Researcher: What surface of the target, a putative polyketide cyclase, does the binder cover? Here are the starting sequences.

Target: MAGHTENEITIAAPVDLVWDMTNDLERWPELFSEYASCEVLSREANTVTFRLTMHPDENGKVWSWVSERTADREKLVVRARRVETGPFEYMNIVWEYEETPDGTRMHWTQDFAMKPDAPVDDAGMTDIINRNSPIQMALIRDRIEEVSCTTP

Binder: NNNFSEEELEEAFEYFLAMLAAFQGDDEEAAEEAREYFREEFDKAEDQEEKYAVLEEMARYFGPYSQ

Structure prediction before any mutation:
């Protein structure tokens, strides 16, 4: 059995701004407050390999991993995967962007499976993602809309 | 307005609270201390932004799940 999630939000901002802000990896800690740092390790064509590091939890544990993402601005699609899979057997991600009358729809798809020794199974991680991603998307929307409102 | 009702935020909080133990292993004291800490922080949050911050802090326990 595998995990699958889809979450989306509409951001009242032009698609170019939403794309630029959500794909500026070096500024991800400003956009995603979960991340303490995002370090680009290599770039080849449209593909970036990067290290994400979260803020420590209350026990001082720090999650850090390497991912790979390929961005296609003309199609408004990003495909990503975990290179260092951690508790996942695999984690594959698709971000899609669509212009709408109300702004930009941003849609995140995750397809994954948990390792047998992970702290939670596929269903547990599905529930965590489906509760956390909407919160993250709302915070991202608010930050982008603030920029959109204050930038001539 | 952020698209989340107070009820939705509380539901997410209670779910995250329940899941913390899975990520603490067998350390029941650490799990209880974390639950008590986050209960206090969530109860004293004055708006949705502060509640989101509590939920984000809790999510650090769950590790990498979306990028």
């Amino acid at each position: 059995m595998a995990g699958h999630t889809e979450n989306e939000i509409t951001i009242a901002a032009p698609v170019d701004l939403v794309w630029d802000m959500t794909n500026d990896l070096e500024r991800w800690p400003e956009l995603f407050s979960e991340y303490a740092s995002c370090e680009v390790l290599s770039r080849e064509a449209n593909t970036v390999t990067f290290r994400l590091t979260m803020h420590p939890d209350e026990n001082g544990k720090v999650w850090s991993w390497v991912s790979e993402r390929t961005a296609d601005r003309e199609k408004l699609v990003v495909r990503a995967r975990r290179v260092e899979t951690g508790p996942f057997e695999y984690m594959n991600i698709v971000w899609e962007y669509e212009e709408t009358p109300d702004g930009t729809r941003m849609h995140w798809t995750q397809d994954f499976a948990m390792k047998p020794d992970a702290p939670v199974d596929d269903a547990g991680m599905t529930d965590i993602i489906n509760r956390n991603s909407p919160i993250q998307m709302a915070l991202i929307r608010d930050r982008i809309e603030e920029v959109s409102c204050t930038t001539p | 307005n952020n698209n989340f009702s107070e009820e939705e935020l509380e539901e997410a909080f209670e779910y995250f609270l329940a899941m913390l133990a899975a990520f603490q292993g067998d350390d029941e004291e650490a799990a209880e201390e974390a639950r008590e800490y986050f209960r206090e922080e969530f109860d004293k949050a004055e708006d949705q932004e502060e509640k989101y911050a509590v939920l984000e802090e809790m999510a650090r326990y769950f590790g990498p799940y979306s990028q």

Modeller: The three-helix binder lies against a target helix running through I128, I135 and L139 and touches the acidic loop around E58. Its C-terminal tail reaches into a pocket lined by the target's W28, Y35 and W95. All structures and binding effects here come from computation, not measurement. Mutations are always in the binder, and the partners I name belong to the target. The template is the best design so far.

Researcher: Round 1 makes A12→V, Y61→V and Q67→F. What happens?

Modeller: The trio comes out ahead in the prediction and becomes the template. At the tail's tip, F67 keeps glutamine's partners and adds F32, L52 and W108, plausibly because a phenyl ring suits an aromatic pocket. V12, in the first helix, settles against R131 and I135, while V61, in the third, keeps D57 but loses E58. Their separate contributions are unknown.

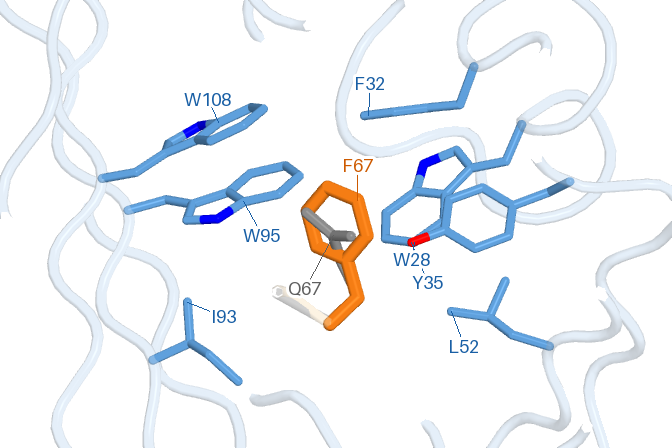
Q67→F among target W28, F32, Y35 and W95, with the old side chain gray, the new one orange and target residues blue. Each close-up shows one of several predicted models, with close polar atoms joined by dashes; only those that persist from model to model count as bonds in the text.

Researcher: How about F16→D with A34→G?

Modeller: The predicted effect is strongly negative, so the template stays. F16, in the first helix, rests on R131 and N132, and A34, in the second, on E58. Glycine might loosen its helix, but the variant has no reliable placement from which to read contacts.

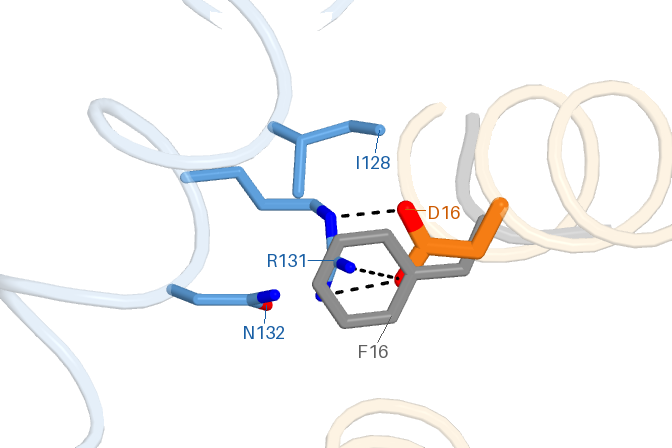
F16→D beside target I128, R131 and N132.

Researcher: And F16→Q with F23→Y?

Modeller: This pair falls far behind in the prediction, again with an uncertain pose. The template's F23, late in the first helix, covers P119, V120 and I128. A hydroxyl may be unwelcome on that nonpolar patch, though the change at 16 could also matter.

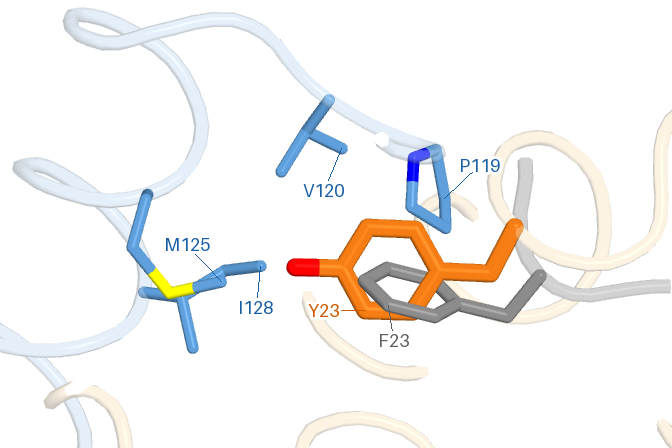
F23→Y, laid onto the earlier design's pose, near target P119, V120 and I128.

Researcher: Round 4 combines Y15→H and F16→N.

Modeller: That is computed to be favorable, and both carry forward. In the first helix, H15 still lies against D127, I128 and R131, without tyrosine's hydrogen bond to D127. N16 trades ring packing for a hydrogen bond to N132, a natural pairing of amides. Losing the ring at 16 therefore seems insufficient to explain the previous two rounds.

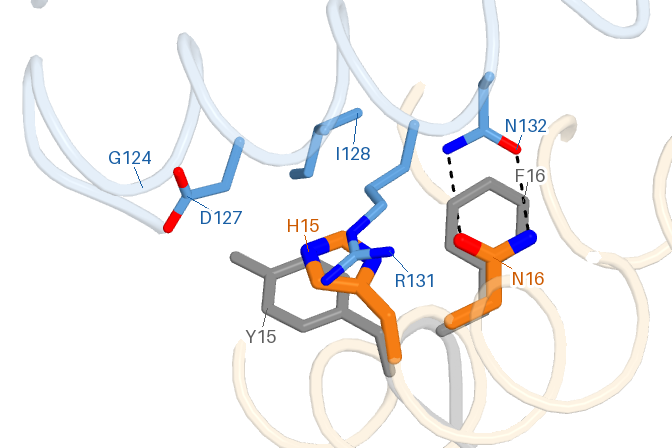
Y15→H and F16→N alongside target D127, I128, R131 and N132.

Researcher: What about F4→Y and F23→L?

Modeller: They are predicted to destabilize the complex greatly, leaving no trustworthy pose. F4, in the N-terminal loop, sits on P134 and I135. Tyrosine adds polarity there, while leucine offers the P119 patch less surface than F23. Either could be responsible.

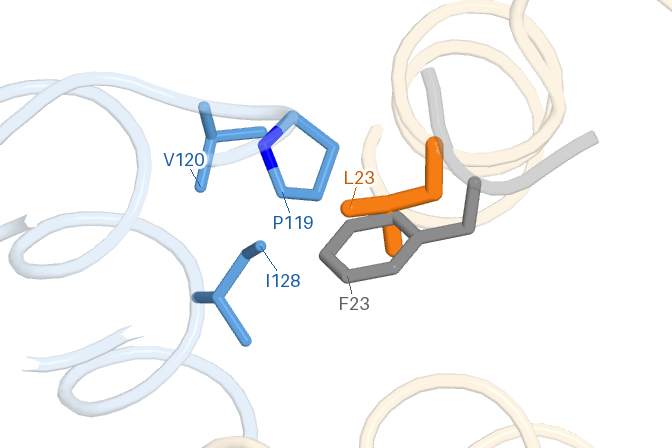
F23→L next to target P119, V120 and I128.

Researcher: Round 6 has F4→M and P64→E.

Modeller: The computed result is very unfavorable, and the binder's placement is unclear. In the template's tail, P64 nestles against W63, W65 and R82, its backbone hydrogen-bonded to R82. Glutamate would bring charge and flexibility to that snug site, and methionine removes the ring covering P134 and I135.

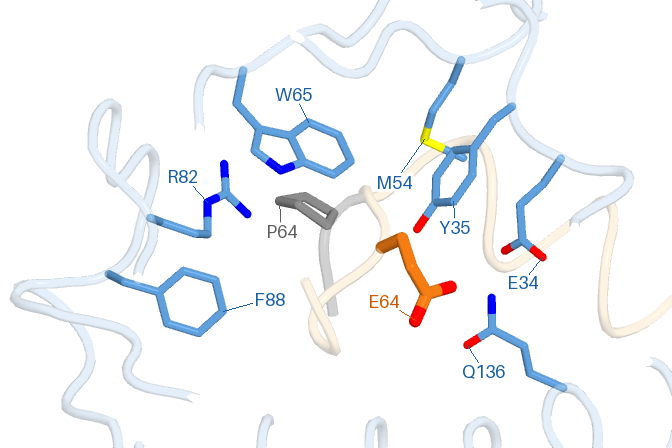
P64→E with target M54, W65, R82 and F88.

Researcher: What do Q24→M and E56→M do?

Modeller: They are predicted to stabilize the complex, giving a new template. In the third helix, E56 hydrogen-bonds to S33 but sits near the like-charged E34. M56 instead lies along N132, I135 and Q136, so relieved repulsion and added packing may both help. M24, just past the first helix, gives up a hydrogen bond and only grazes N59.

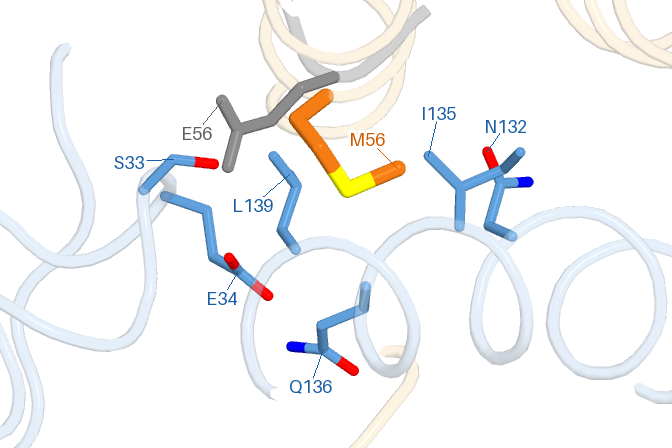
E56→M near target E34, N132, I135 and Q136.

Researcher: Round 8 pairs F4→Y with F62→Q.

Modeller: It lands far behind in the prediction, with no dependable pose. F62, in the third helix, leans on I128, a nonpolar contact that glutamine would probably serve poorly. The mutation at 4, over P134 and I135, again prevents assigning blame.

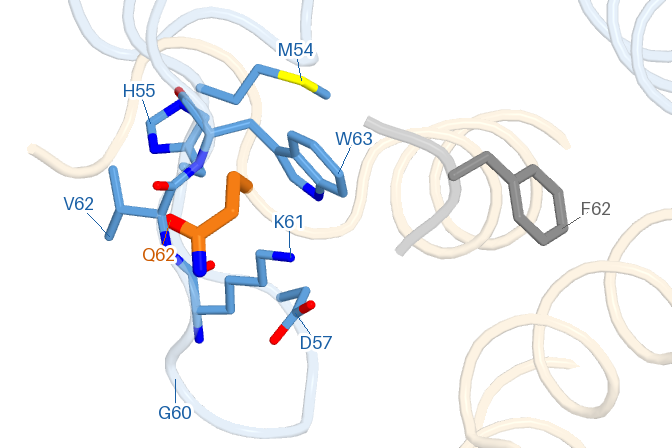
F62→Q, laid onto the earlier design's pose, near target M54, H55, D57 and W63.

Researcher: And G63→I with S66→R?

Modeller: The predicted effect is negative, and neither is kept. Both tail positions gain partners: I63 meets W63 and P87, while R66 forms a salt bridge with E34 and touches W108 and Q136. However, the backbone bond from 66 to R82 gives way to one with Y35, and the binder's helices lose contacts with R131, V120 and E58. The extra bulk may shift the binder.

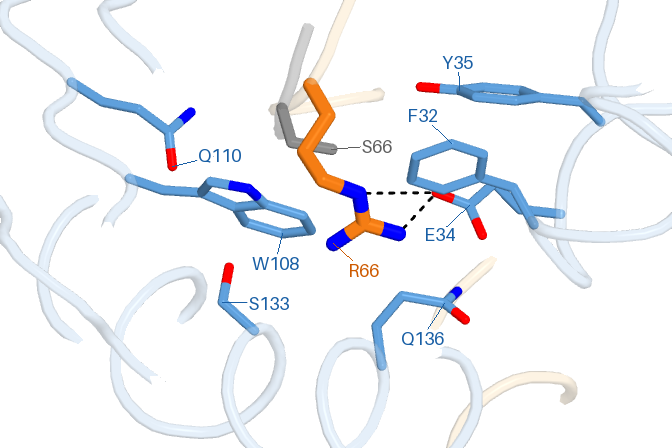
R66, from S66→R, among target E34, Y35, W108 and Q136.

Researcher: Round 10 brings V12→F, Y65→I and F67→W.

Modeller: The set is computed to be highly unfavorable. I65 keeps its backbone bond to Q110 but loses tyrosine's packing on I128, I129 and N132. The binder's W67 reaches R69, A80 and I93 while leaving F32 and W108, and F12 adds I135. The lost packing in the tail may outweigh those gains.

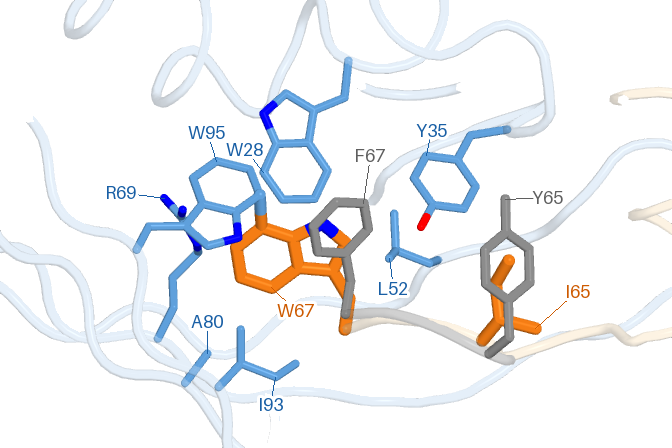
F67→W and Y65→I, with target W28, Y35, R69 and W95.

Researcher: What follows from F62→D, P64→Y and F67→Q?

Modeller: A large destabilization is predicted. D62 leaves I128 for W63, and Y64 abandons proline's aromatic neighbors and its bond to R82, touching M125 instead. Q67 loses F32, W108 and its own bond to R82. Together these suggest a tail that fits less well.

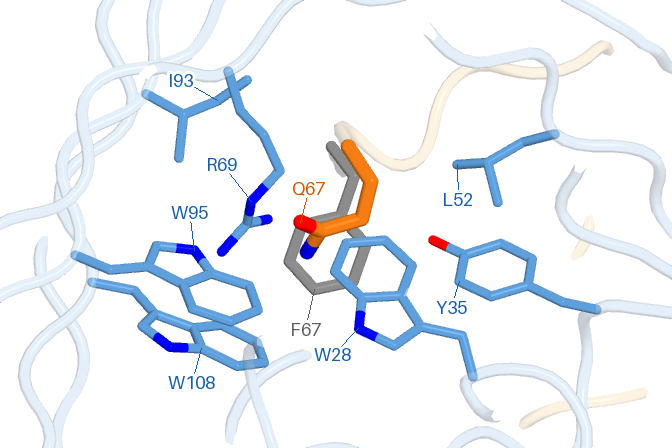
F67→Q among target W28, Y35, L52 and W95.

Researcher: Round 12 tries N1→A, N3→Q and V61→K.

Modeller: It comes out about level in the prediction, so the template stands. K61 forms salt bridges with D57 and E58 and a hydrogen bond to N59. At the N-terminus, A1 loses a hydrogen bond to E145 but gains a backbone one to R141, and Q3 merely brushes the target. Competition from water may make the new charge pairs worth little.

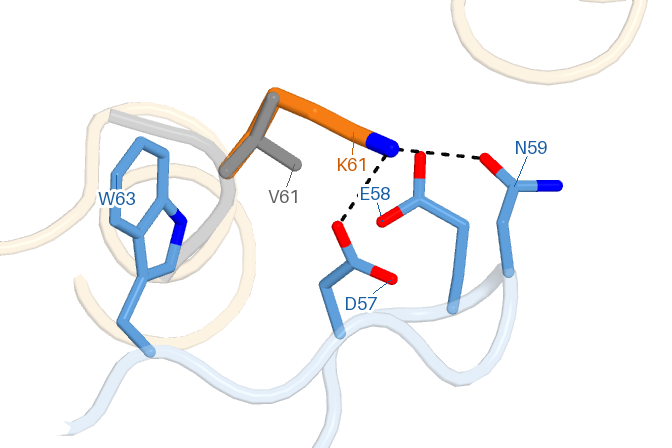
V61→K beside target D57, E58 and N59.

Researcher: How do N3→T and N16→D fare?

Modeller: They come out behind in the prediction. T3 gains a hydrogen bond to R141, D16 keeps the one to N132, and the binder's M19 slips off V120. Placing a charge at 16 might be costly, but the contacts offer no clear explanation.

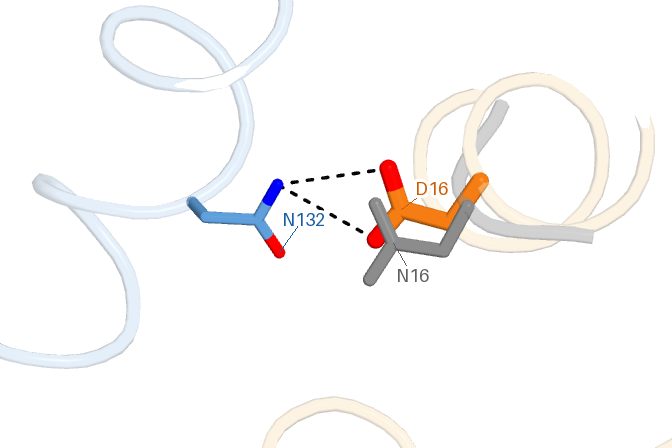
N16→D facing target N132.

Researcher: Round 14 is N1→Q with L55→W.

Modeller: Its predicted effect is sharply negative. In the third helix, W55 extends beyond leucine's partner I135 to N132, Q136 and L139, while the binder's M56 loses N132 and I135. The big ring seems to displace its neighbor. Q1 binds R141 through its backbone but loses E145.

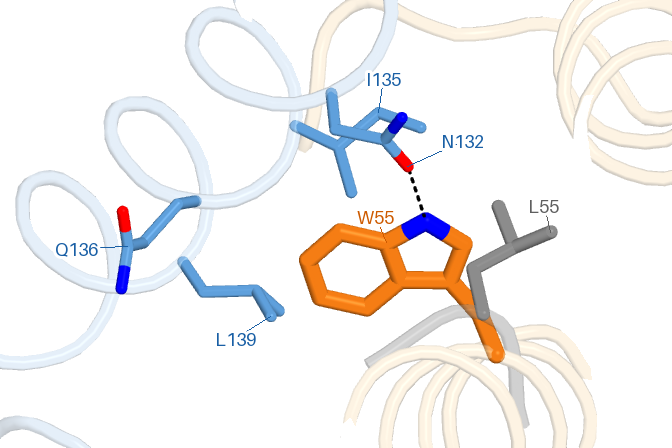
L55→W against target N132, I135, Q136 and L139.

Researcher: What about F23→M, P64→L and Y65→L?

Modeller: These are computed to be strongly unfavorable. M23 retains P119 but loses V120 and I128. L64 leaves proline's site for I129, and L65 makes only glancing contacts, without the backbone bond to Q110. Staying hydrophobic is apparently not enough, and ring shape may matter.

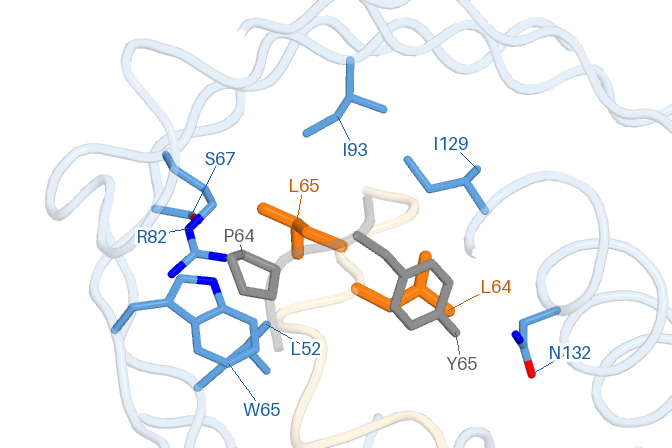
Y65→L and P64→L, with the old binder laid onto the new pose, near target W65, R82, I129 and N132.

Researcher: Round 16 makes Y37→K, A53→L and Y65→F.

Modeller: The combination comes out ahead in the prediction and becomes the template. K37, in the second helix, adds a salt bridge to its contact with E58. L53, in the third, reaches L139, where alanine had no lasting partner. F65 keeps tyrosine's packing and backbone bond, so the hydroxyl looks dispensable. No single mutation can take the credit.

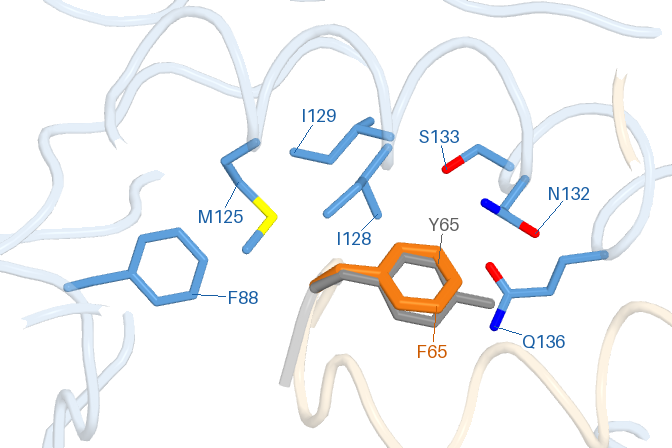
Y65→F beside target I128, I129 and N132.

Researcher: And A22→I with Y52→R?

Modeller: The predicted effect is essentially neutral, and neither is adopted. I22, in the first helix, makes firmer contact with P119. R52, in the third, preserves packing on I135, A138 and L139 and pairs with D142, but also approaches the positive R141. Attraction and repulsion may cancel.

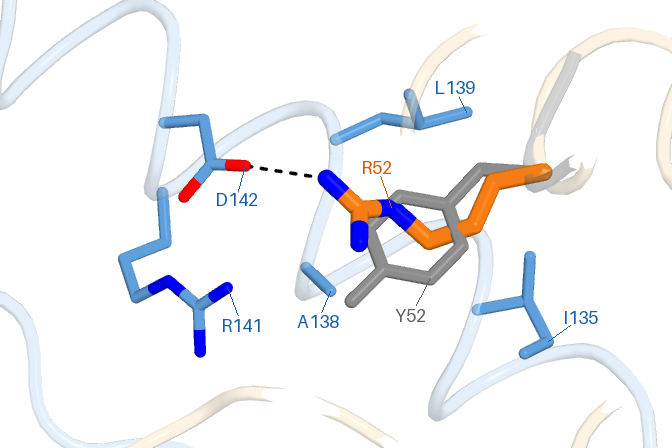
Y52→R near target I135, L139, R141 and D142.

Researcher: Which design is best overall?

Modeller: The template from round 16, which also carries the mutations of rounds 1, 4 and 7. It comes out far ahead of the start in the prediction, with a confidently modelled interface.

Final binder: NNNFSEEELEEVFEHNLAMLAAFMGDDEEAAEEAREKFREEFDKAEDQEEKYLVLMEMARVFGPFSF

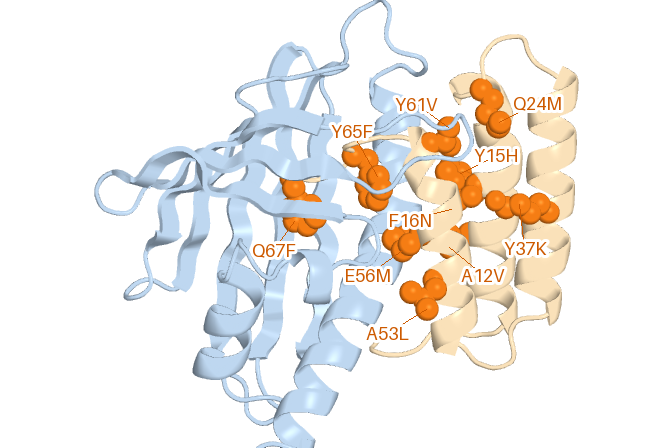
The whole final complex, with the target pale blue, the binder pale orange and side chains that differ from the start as orange spheres.

Researcher: So what does this target want from a binder?

Modeller: Mutations always came in groups, so each preference is an inference. The predictions favor a tail with proline at 64, an aromatic ring at 65 and phenylalanine at 67, its backbone hydrogen-bonded to the target's strands. They favor keeping phenylalanines at 4, 23 and 62 over nonpolar patches, since every variant replacing one fell far behind.

Along the target helix, they favor moderately sized hydrophobic residues at 12, 53, 55 and 56, histidine at 15 and asparagine at 16. Lysine at 37 complements the target's E58, though added salt bridges elsewhere came with no predicted gain. They argue against an acid at 56 near the target's E34, tryptophan at 55 or 67, and extra bulk at 63 and 66, where new contacts came with losses elsewhere.